Biochemist: The target is the site-specific recombinase XerD from Lachnospiraceae, possibly just one domain of it: MEDFIMYEEIFNQIRSAANKRNLKDSTIHAYCTSVAHFLNHTAKDIDALTTDDVDIFLTEKKLSGISPETYNHYHSGIRFFYKKILKKNWDDDDIPRMKRDRKLPTVT

The starting design is a minibinder of 80 residues: MSFEEKHARFMEYVREVLRELGSAEAKWAQVMGDFAYGLIERYRRAGDLARARRVEERFEELMDIYVEILREERERARRQ

Folding the sequences together gives this model.
């Protein structure tokens, strides 16, 4: 199987699924870009991908100093890929968006 | 001409079309060009030169296709 042709098919599936959902061209572009960066970083066969791979990638992006907005763009695009294309279970508690910890100082 | 030189010229052309038209086709070409380059770099770093070369050859074919699509798109836009 040609490695690049398989990736061409994956990106076509992302575009098709996003178009079926009437997502804007800018959103489709952001999703494809996010998935492309993720796949290049992870260097795993598609069949071997887990949510741990996503956590590693997003953690490295966070530590690199990207903005919360950019982080959440990656999160949304990769979440779409896992749920709609790979059909894998995704646990939002395991891979949260960046905003969840700002109001942490409780009285406890 | 090396793959890197062909790719750089291709990406420059894609960015030019993006600035002019902002089309879905140009956005798609940009995503694929960035992805192909990153994948080639990854395989080269891993020492898998055969895979890197296969990606180069496939994407060289795609660059010709994308350039033709974008050229036709620009011609249509300029006639209006």
């Amino acid at each position: 199987m040609e490695d690049f042709i398989m990736y061409e098919e994956i990106f076509n599936q992302i575009r098709s699924a996003a178009n079926k959902r009437n997502l804007k061209d800018s959103t489709i572009h952001a999703y494809c870009t996010s998935v492309a960066h993720f796949l290049n970083h992870t260097a795993k066969d598609i069949d071997a991908l887990t949510t741990d791979d996503v956590d590693i990638f997003l953690t490295e992006k966070k530590l690199s100093g990207i903005s919360p907005e950019t982080y959440n763009h990656y999160h949304s695009g990769i979440r779409f890929f896992y749920k709609k294309i790979l059909k894998k279970n995704w646990d939002d508690d395991d891979i949260p968006r960046m905003k969840r910890d700002r109001k942490l100082p409780t009285v406890t | 001409m090396s793959f890197e030189e062909k790719h750089a010229r291709f990406m420059e052309y894609v960015r030019e079309v993006l600035r002019e038209l902002g089309s879905a086709e140009a956005k798609w070409a940009q995503v694929m060009g960035d992805f192909a380059y990153g994948l080639i770099e990854r395989y080269r770093r891993a020492g898998d030169l055969a895979r890197a070369r296969r990606v180069e050859e496939r994407f060289e074919e795609l660059m010709d296709i994308y350039v033709e699509i974008l050229r036709e798109e620009r011609e249509r836009a300029r006639r209006q």

How does it sit on the target?

Structural biologist: Every structure and binding effect we discuss is a computational prediction, not a measurement. The binder uses its second and third helices. Its M32, F35, A36, L39, V55, R58, F59 and L62 gather around target F4, and F35 also reaches target Y7, F11, A36 and N40. Binder R51 and R54 form salt bridges with target D3, as R58 does with target E8.

Biochemist: I'll call the best design so far the incumbent. What does the first change to the binder, K27M, do?

Structural biologist: K27, on helix 2, only grazes target H29. The variant is a better predicted binder and becomes the incumbent. M27 rests against H29, and binder E25 gains a salt bridge with target R15. An uncharged, flexible chain probably suits the histidine ring better than lysine does.

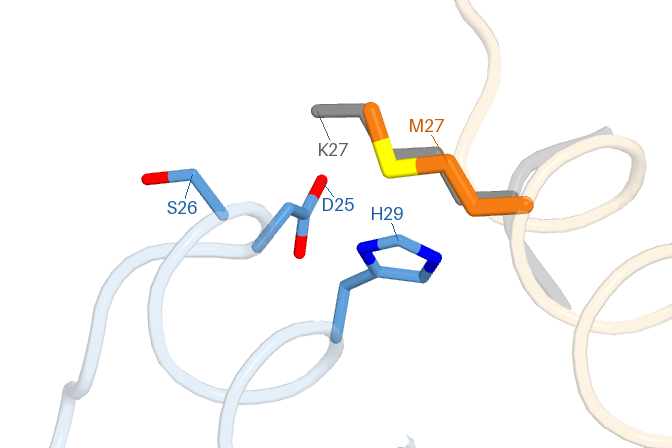
K27M beside target D25, S26 and H29, with the old side chain gray, the new one orange and target residues blue. The close-ups each come from a single predicted structure, whose polar contacts are dashed; the discussion ignores those that don't recur across predictions.

Biochemist: What about adding D34E/F59M?

Structural biologist: D34, on helix 2, brushes target N40, while F59, on helix 3, lies against target F4. This design is expected to be a stronger binder, so both changes are carried forward. E34 lightly touches target H37 and N40, and M59 still meets F4. Methionine may fit around that ring more easily, but neither change is tested alone.

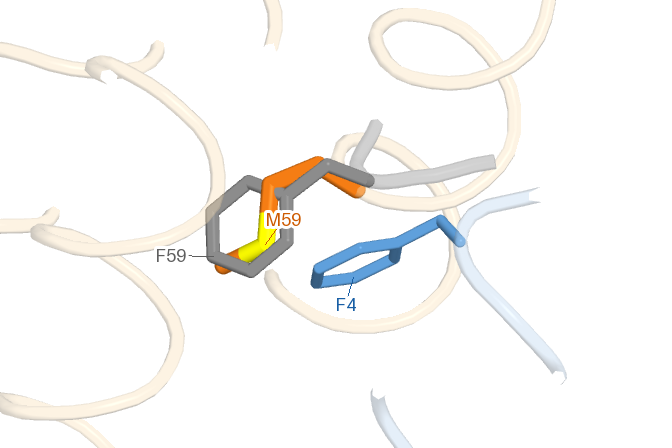
F59M beside target F4.

Biochemist: How does F35E/R42W fare?

Structural biologist: Both are on helix 2. F35 contacts target F4, Y7, F11, A36, L39 and N40, with a backbone hydrogen bond to N40. R42 touches target A43 and K44 and pairs with D45. The variant is a far poorer predicted binder, and the incumbent stays. No reliable pose emerges. Burying a carboxylate among nonpolar residues is plausibly costly, though the tryptophan may contribute.

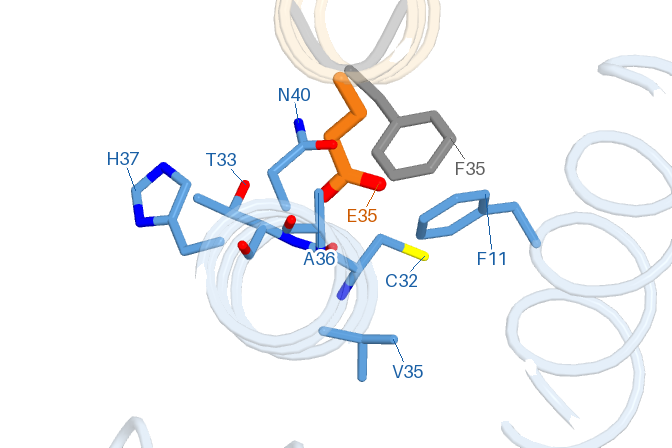
F35E laid onto the earlier design's pose, near target F11, C32, A36 and N40.

Biochemist: And M32R by itself?

Structural biologist: M32, on helix 2, lies against target F4, E8 and F11. Predicted binding is about the same, so methionine stays. R32 trades that packing for a salt bridge with E8, while binder W28, F35 and R54 lose contact with target N12, F4 and D3, respectively. The gain and losses may cancel.

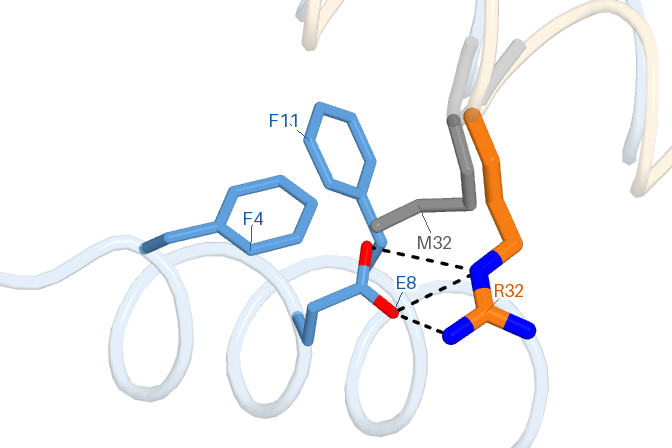
M32R with target F4, E8 and F11.

Biochemist: What happens with F35L/G38E?

Structural biologist: F35 occupies the target's aromatic patch, and G38, a turn along helix 2, just reaches target N40. The result is expected to be a much weaker binder. It cannot be placed with confidence, so its contacts are unknown. Leucine may underfill the patch, or glutamate may crowd N40.

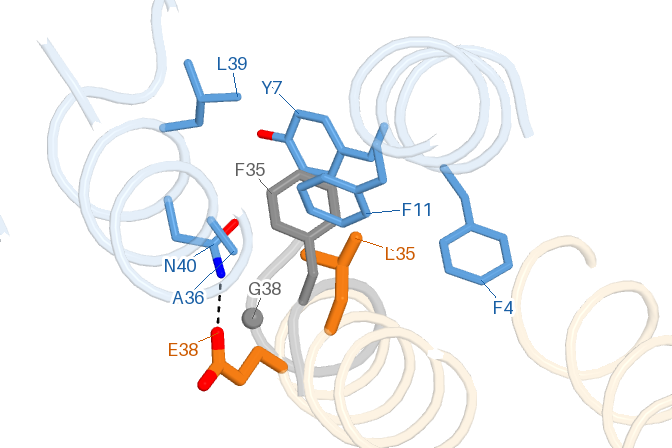
F35L/G38E among target F4, Y7, F11, A36, L39 and N40.

Biochemist: What does the binder's L39Y do?

Structural biologist: That helix 2 leucine touches target Y7 and has a backbone hydrogen bond to target N40. The variant is a poorer predicted binder. Y39 meets target F4 and Y7 and hydrogen-bonds to the backbone of target E2, but binder M32 loses target F4 and E8, and W28 loses target N12. The larger ring seems to make its contacts at the expense of others.

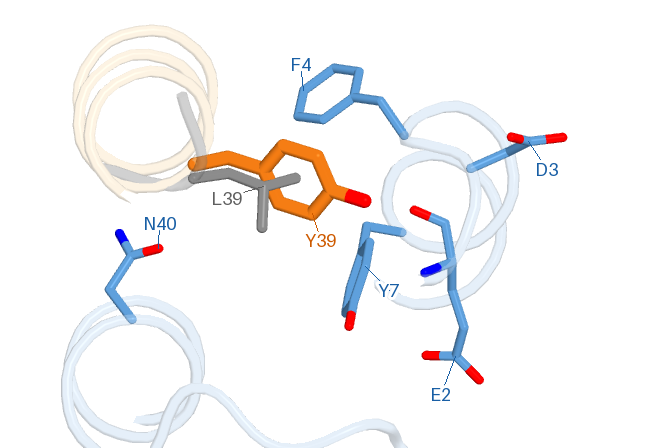
L39Y with target E2, D3, F4, Y7 and N40.

Biochemist: How about F35Y?

Structural biologist: F35 sits against target F4, Y7 and F11 and the helix bearing target A36. With tyrosine, the design is expected to be a far weaker binder, and it has no dependable pose. Here position 35 is isolated, and the only addition is a hydroxyl. I infer that the site lacks either room or a hydrogen-bond partner for it.

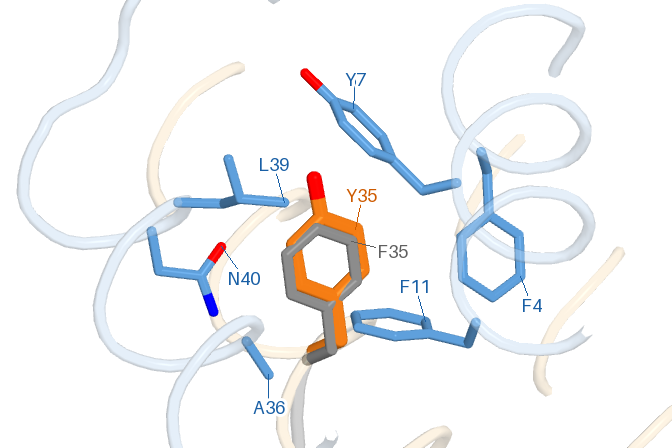
F35Y among target F4, Y7, F11, A36, L39 and N40.

Biochemist: And G38H?

Structural biologist: G38 makes only glancing contact with target N40. Histidine gives a poorer predicted binder. H38 does lean on N40, but binder F35 loses its backbone hydrogen bond there, M32 loses target F11, and W28 loses target N12. Having no side chain may let glycine bring the helices close together.

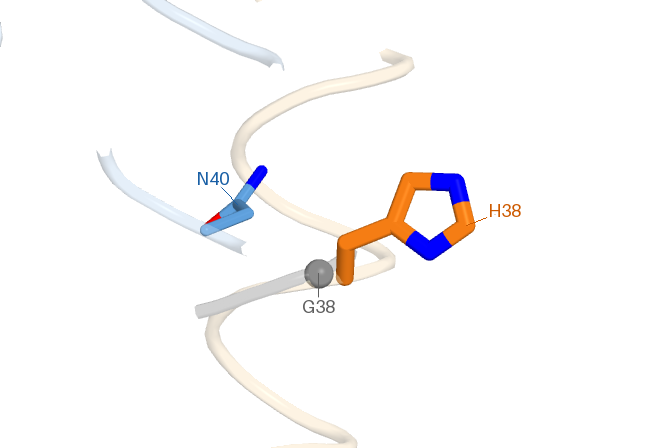
G38H beside target N40.

Biochemist: What comes of E25R/R58P?

Structural biologist: E25, on helix 2, pairs with target R15. R58, on helix 3, lies along target F4, I5 and E8, forming a salt bridge with E8. This is a much poorer predicted binder, with no trustworthy placement. Arginine could repel R15, and proline could both distort the helix and remove the E8 pairing. The trial cannot separate these effects.

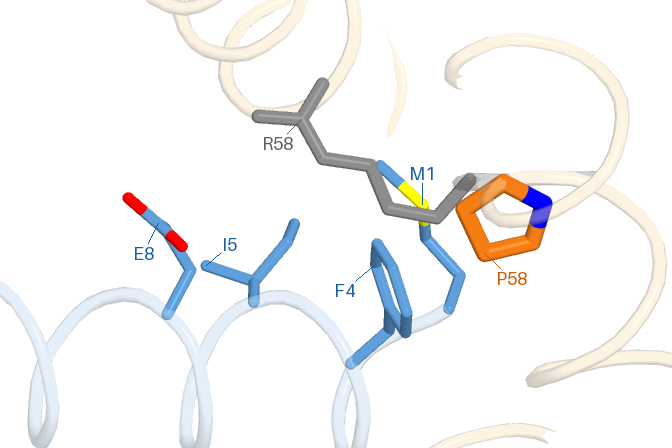
R58P with target M1, F4, I5 and E8.

Biochemist: What about E34D/R42K?

Structural biologist: E34 skims target H37 and N40, while R42 meets target A43, K44 and D45. The variant is an equally good predicted binder, more or less, and is not adopted. D34 brushes N40, and K42 touches N40 and hydrogen-bonds to the backbone of target L39 and T42. Binder W28 loses target N12, and M32 loses target F11. Both changes preserve charge, which may make them easy to accommodate.

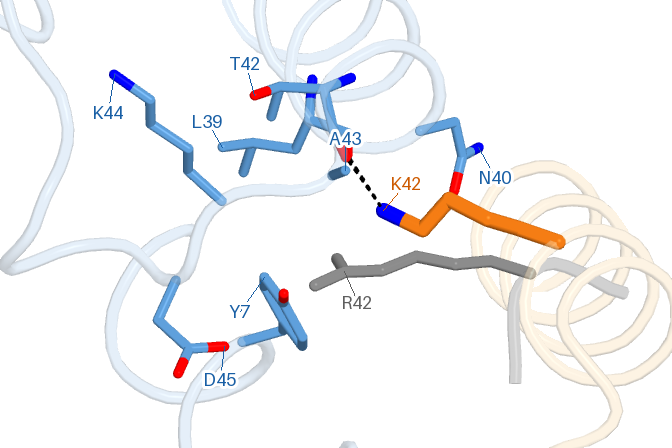
R42K near target L39, N40, T42, A43, K44 and D45.

Biochemist: And R42A?

Structural biologist: This removes the arginine that lies against target A43 and K44 and pairs with D45. The design is expected to bind about as strongly as the incumbent, which stays. A42 has no persistent contact with the target, suggesting that the arginine's interactions add little. Salt bridges exposed to water are often worth less than they appear.

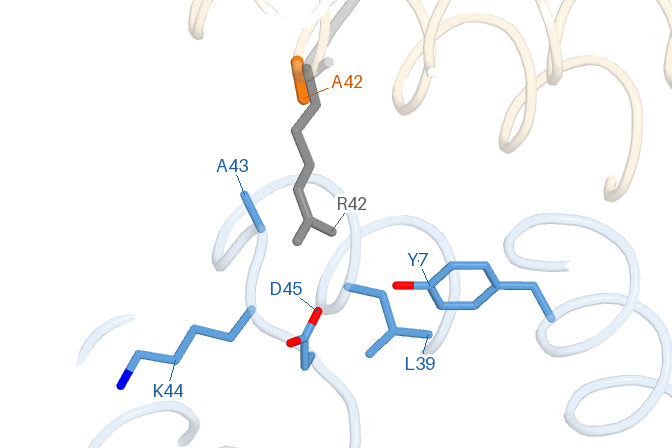
R42A near target Y7, L39, A43, K44 and D45.

Biochemist: How does M32K/F35N turn out?

Structural biologist: M32 and F35 share target F4 and F11, with M32 also reaching target E8 and F35 extending to N40. The variant is expected to be a much weaker binder. The pose shifts, K32 hardly reaches E8, and N35 retains only target Y7 and F11. Binder W28, L39 and R54 lose their links to target N12, N40 and D3, respectively. Together, the polar replacements probably leave the aromatic patch poorly covered.

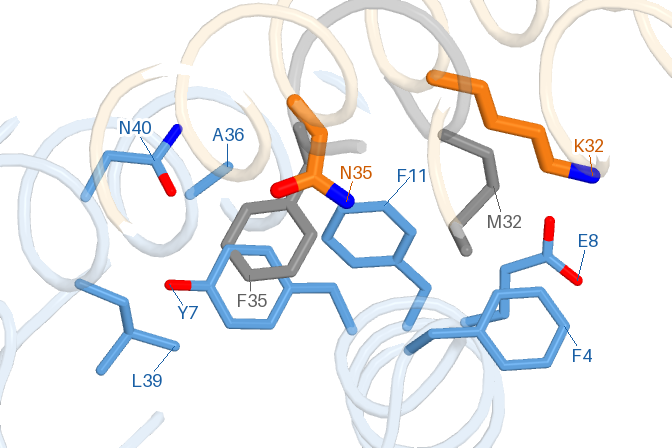
M32K/F35N with target F4, Y7, E8, F11 and N40.

Biochemist: What does E34R/R54H do?

Structural biologist: E34 lightly touches target H37 and N40, and R54, on helix 3, pairs with target D3. The result is a far poorer predicted binder. R34 grazes target T33 and N40, H54 makes no lasting contact, and binder M32 and L62 lose target F11 and E8, respectively. Losing the D3 bridge may matter, but M32R loses it without evident cost, so the contacts do not fully explain the drop.

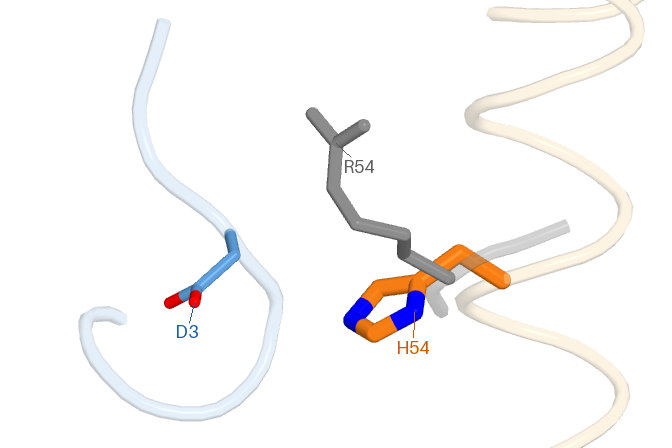
R54H beside target D3.

Biochemist: And M27R?

Structural biologist: In the incumbent, M27 rests on target D25 and H29. Arginine makes a poorer predicted binder. R27 keeps H29 but forms no salt bridge with D25, and binder W28 loses target N12. Since methionine outdoes both lysine and arginine, this spot seems to prefer nonpolar packing to positive charge.

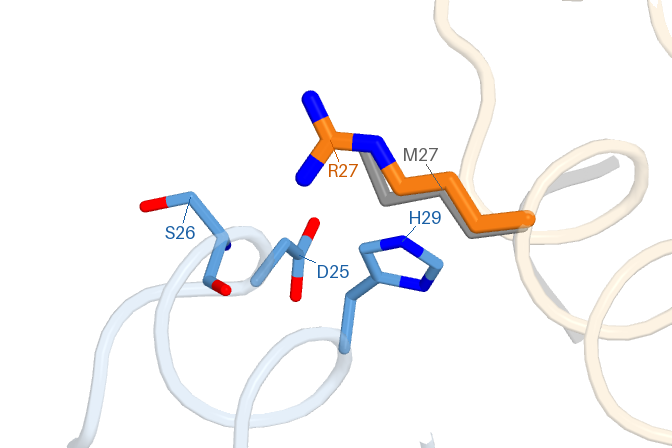
M27R with target D25, S26 and H29.

Biochemist: What about the binder's A36M/L39K?

Structural biologist: On helix 2, A36 touches target F4, while L39 contacts target Y7 and N40. The pair is expected to give a far weaker binder. M36 still meets F4, and K39 hydrogen-bonds to Y7 and the backbone of target L39. Binder R42 and R51 gain polar contacts, but M32 loses target F4 and E8, and W28 loses target N12. Extra bulk or charge may disturb the central packing more than the new bonds can repay.

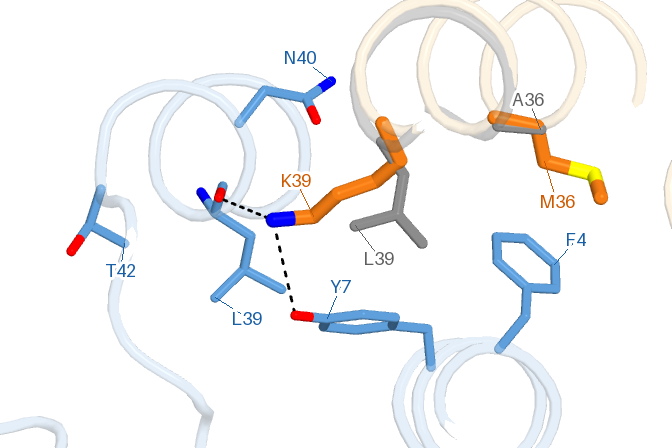
A36M/L39K with target F4, Y7, L39, N40 and T42.

Biochemist: How does F35R/L62A fare?

Structural biologist: F35 lies in the aromatic patch, and L62, on helix 3, touches target F4 and E8. This is a much poorer predicted binder, and its pose is uncertain. A charge in the patch and reduced cover for F4 are both plausible causes.

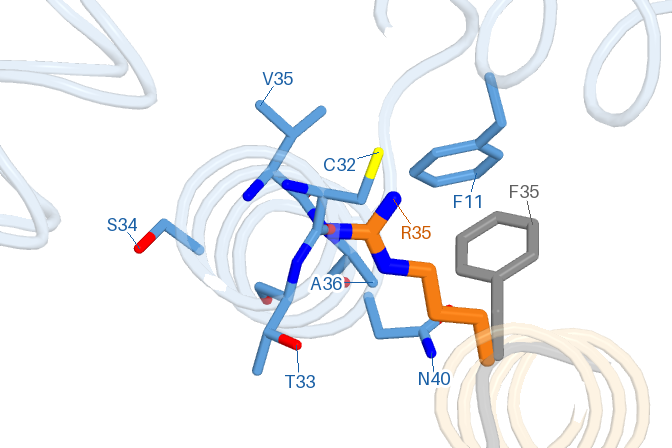
F35R laid onto the earlier design's pose, near target F11, C32, A36 and N40.

Biochemist: What happens with W28H?

Structural biologist: W28, on helix 2, lies against target F11, N12 and R15. The variant is expected to be a stronger binder and becomes the incumbent. H28 keeps only the contact with R15. A smaller, more polar ring may sit more comfortably there, but the contacts alone do not explain the gain.

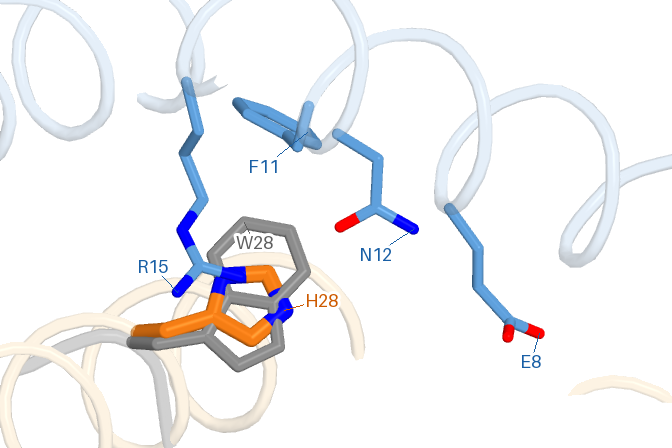
W28H with target E8, F11, N12 and R15.

Biochemist: And R58M on that design?

Structural biologist: R58 now touches target F4 and pairs with target E8. Methionine gives a poorer predicted binder. M58 lies against target D3, F4 and I5. Binder Y66 gains a hydrogen bond to E8 and R42 bonds to the target backbone, while binder L39 loses F4. The charge pairing with E8 is probably worth more than what replaces it.

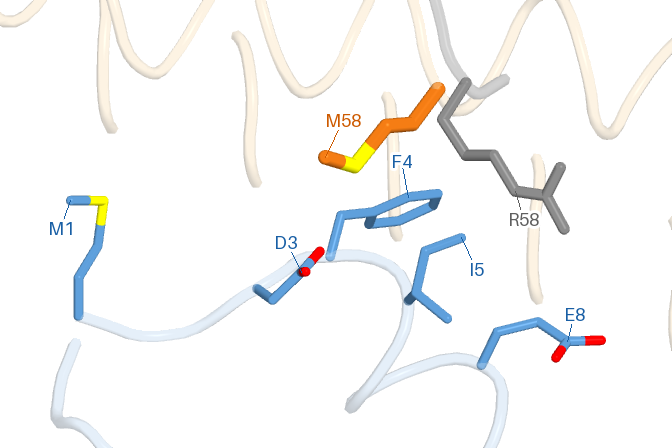
R58M with target M1, D3, F4, I5 and E8.

Biochemist: What does V55I do?

Structural biologist: V55, on helix 3, touches target F4. Predicted binding is essentially unchanged, so valine stays. I55 meets the same ring, and binder R42 gains a hydrogen bond to the backbone of target N40. There appears to be room for the extra carbon, but little benefit from it.

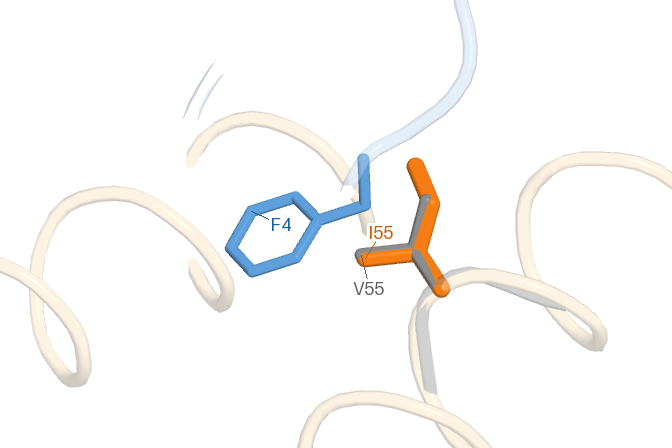
V55I beside target F4.

Biochemist: Which design is best overall?

Structural biologist: The one carrying K27M/W28H/D34E/F59M. It is expected to be a far stronger binder than the starting design, and its interface is predicted with confidence. Its sequence is: MSFEEKHARFMEYVREVLRELGSAEAMHAQVMGEFAYGLIERYRRAGDLARARRVEERMEELMDIYVEILREERERARRQ

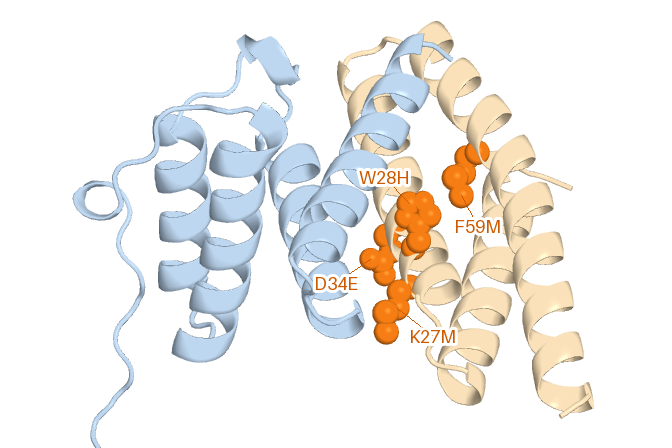
The whole final complex, with the target pale blue, the binder pale orange and side chains that differ from the start as orange spheres.

Biochemist: So what does this target want from a binder?

Structural biologist: The predictions favor close nonpolar cover of target F4, Y7 and F11. Binder F35 is central: every variant replacing it fares far worse, although only tyrosine is tested alone. Around it, binder M32, A36, L39, V55, M59 and L62 enclose F4, with isoleucine tolerated at 55 and arginine at 32, where it can pair with target E8.

Farther out, they favor methionine at binder position 27 against target H29, histidine over tryptophan at 28 beside target R15, and arginine at 58 opposite target E8. The best design also pairs its E25 with target R15 and its R51 with target D3, though neither is tested alone. Binder position 42 can do without its arginine.

They argue against positive charge at binder position 27, histidine in place of G38 and tyrosine at 39. Paired changes also cast suspicion on proline in helix 3, E34R/R54H and A36M/L39K. Above all, they favor keeping phenylalanine at 35 and avoiding added bulk that disturbs the packing around it.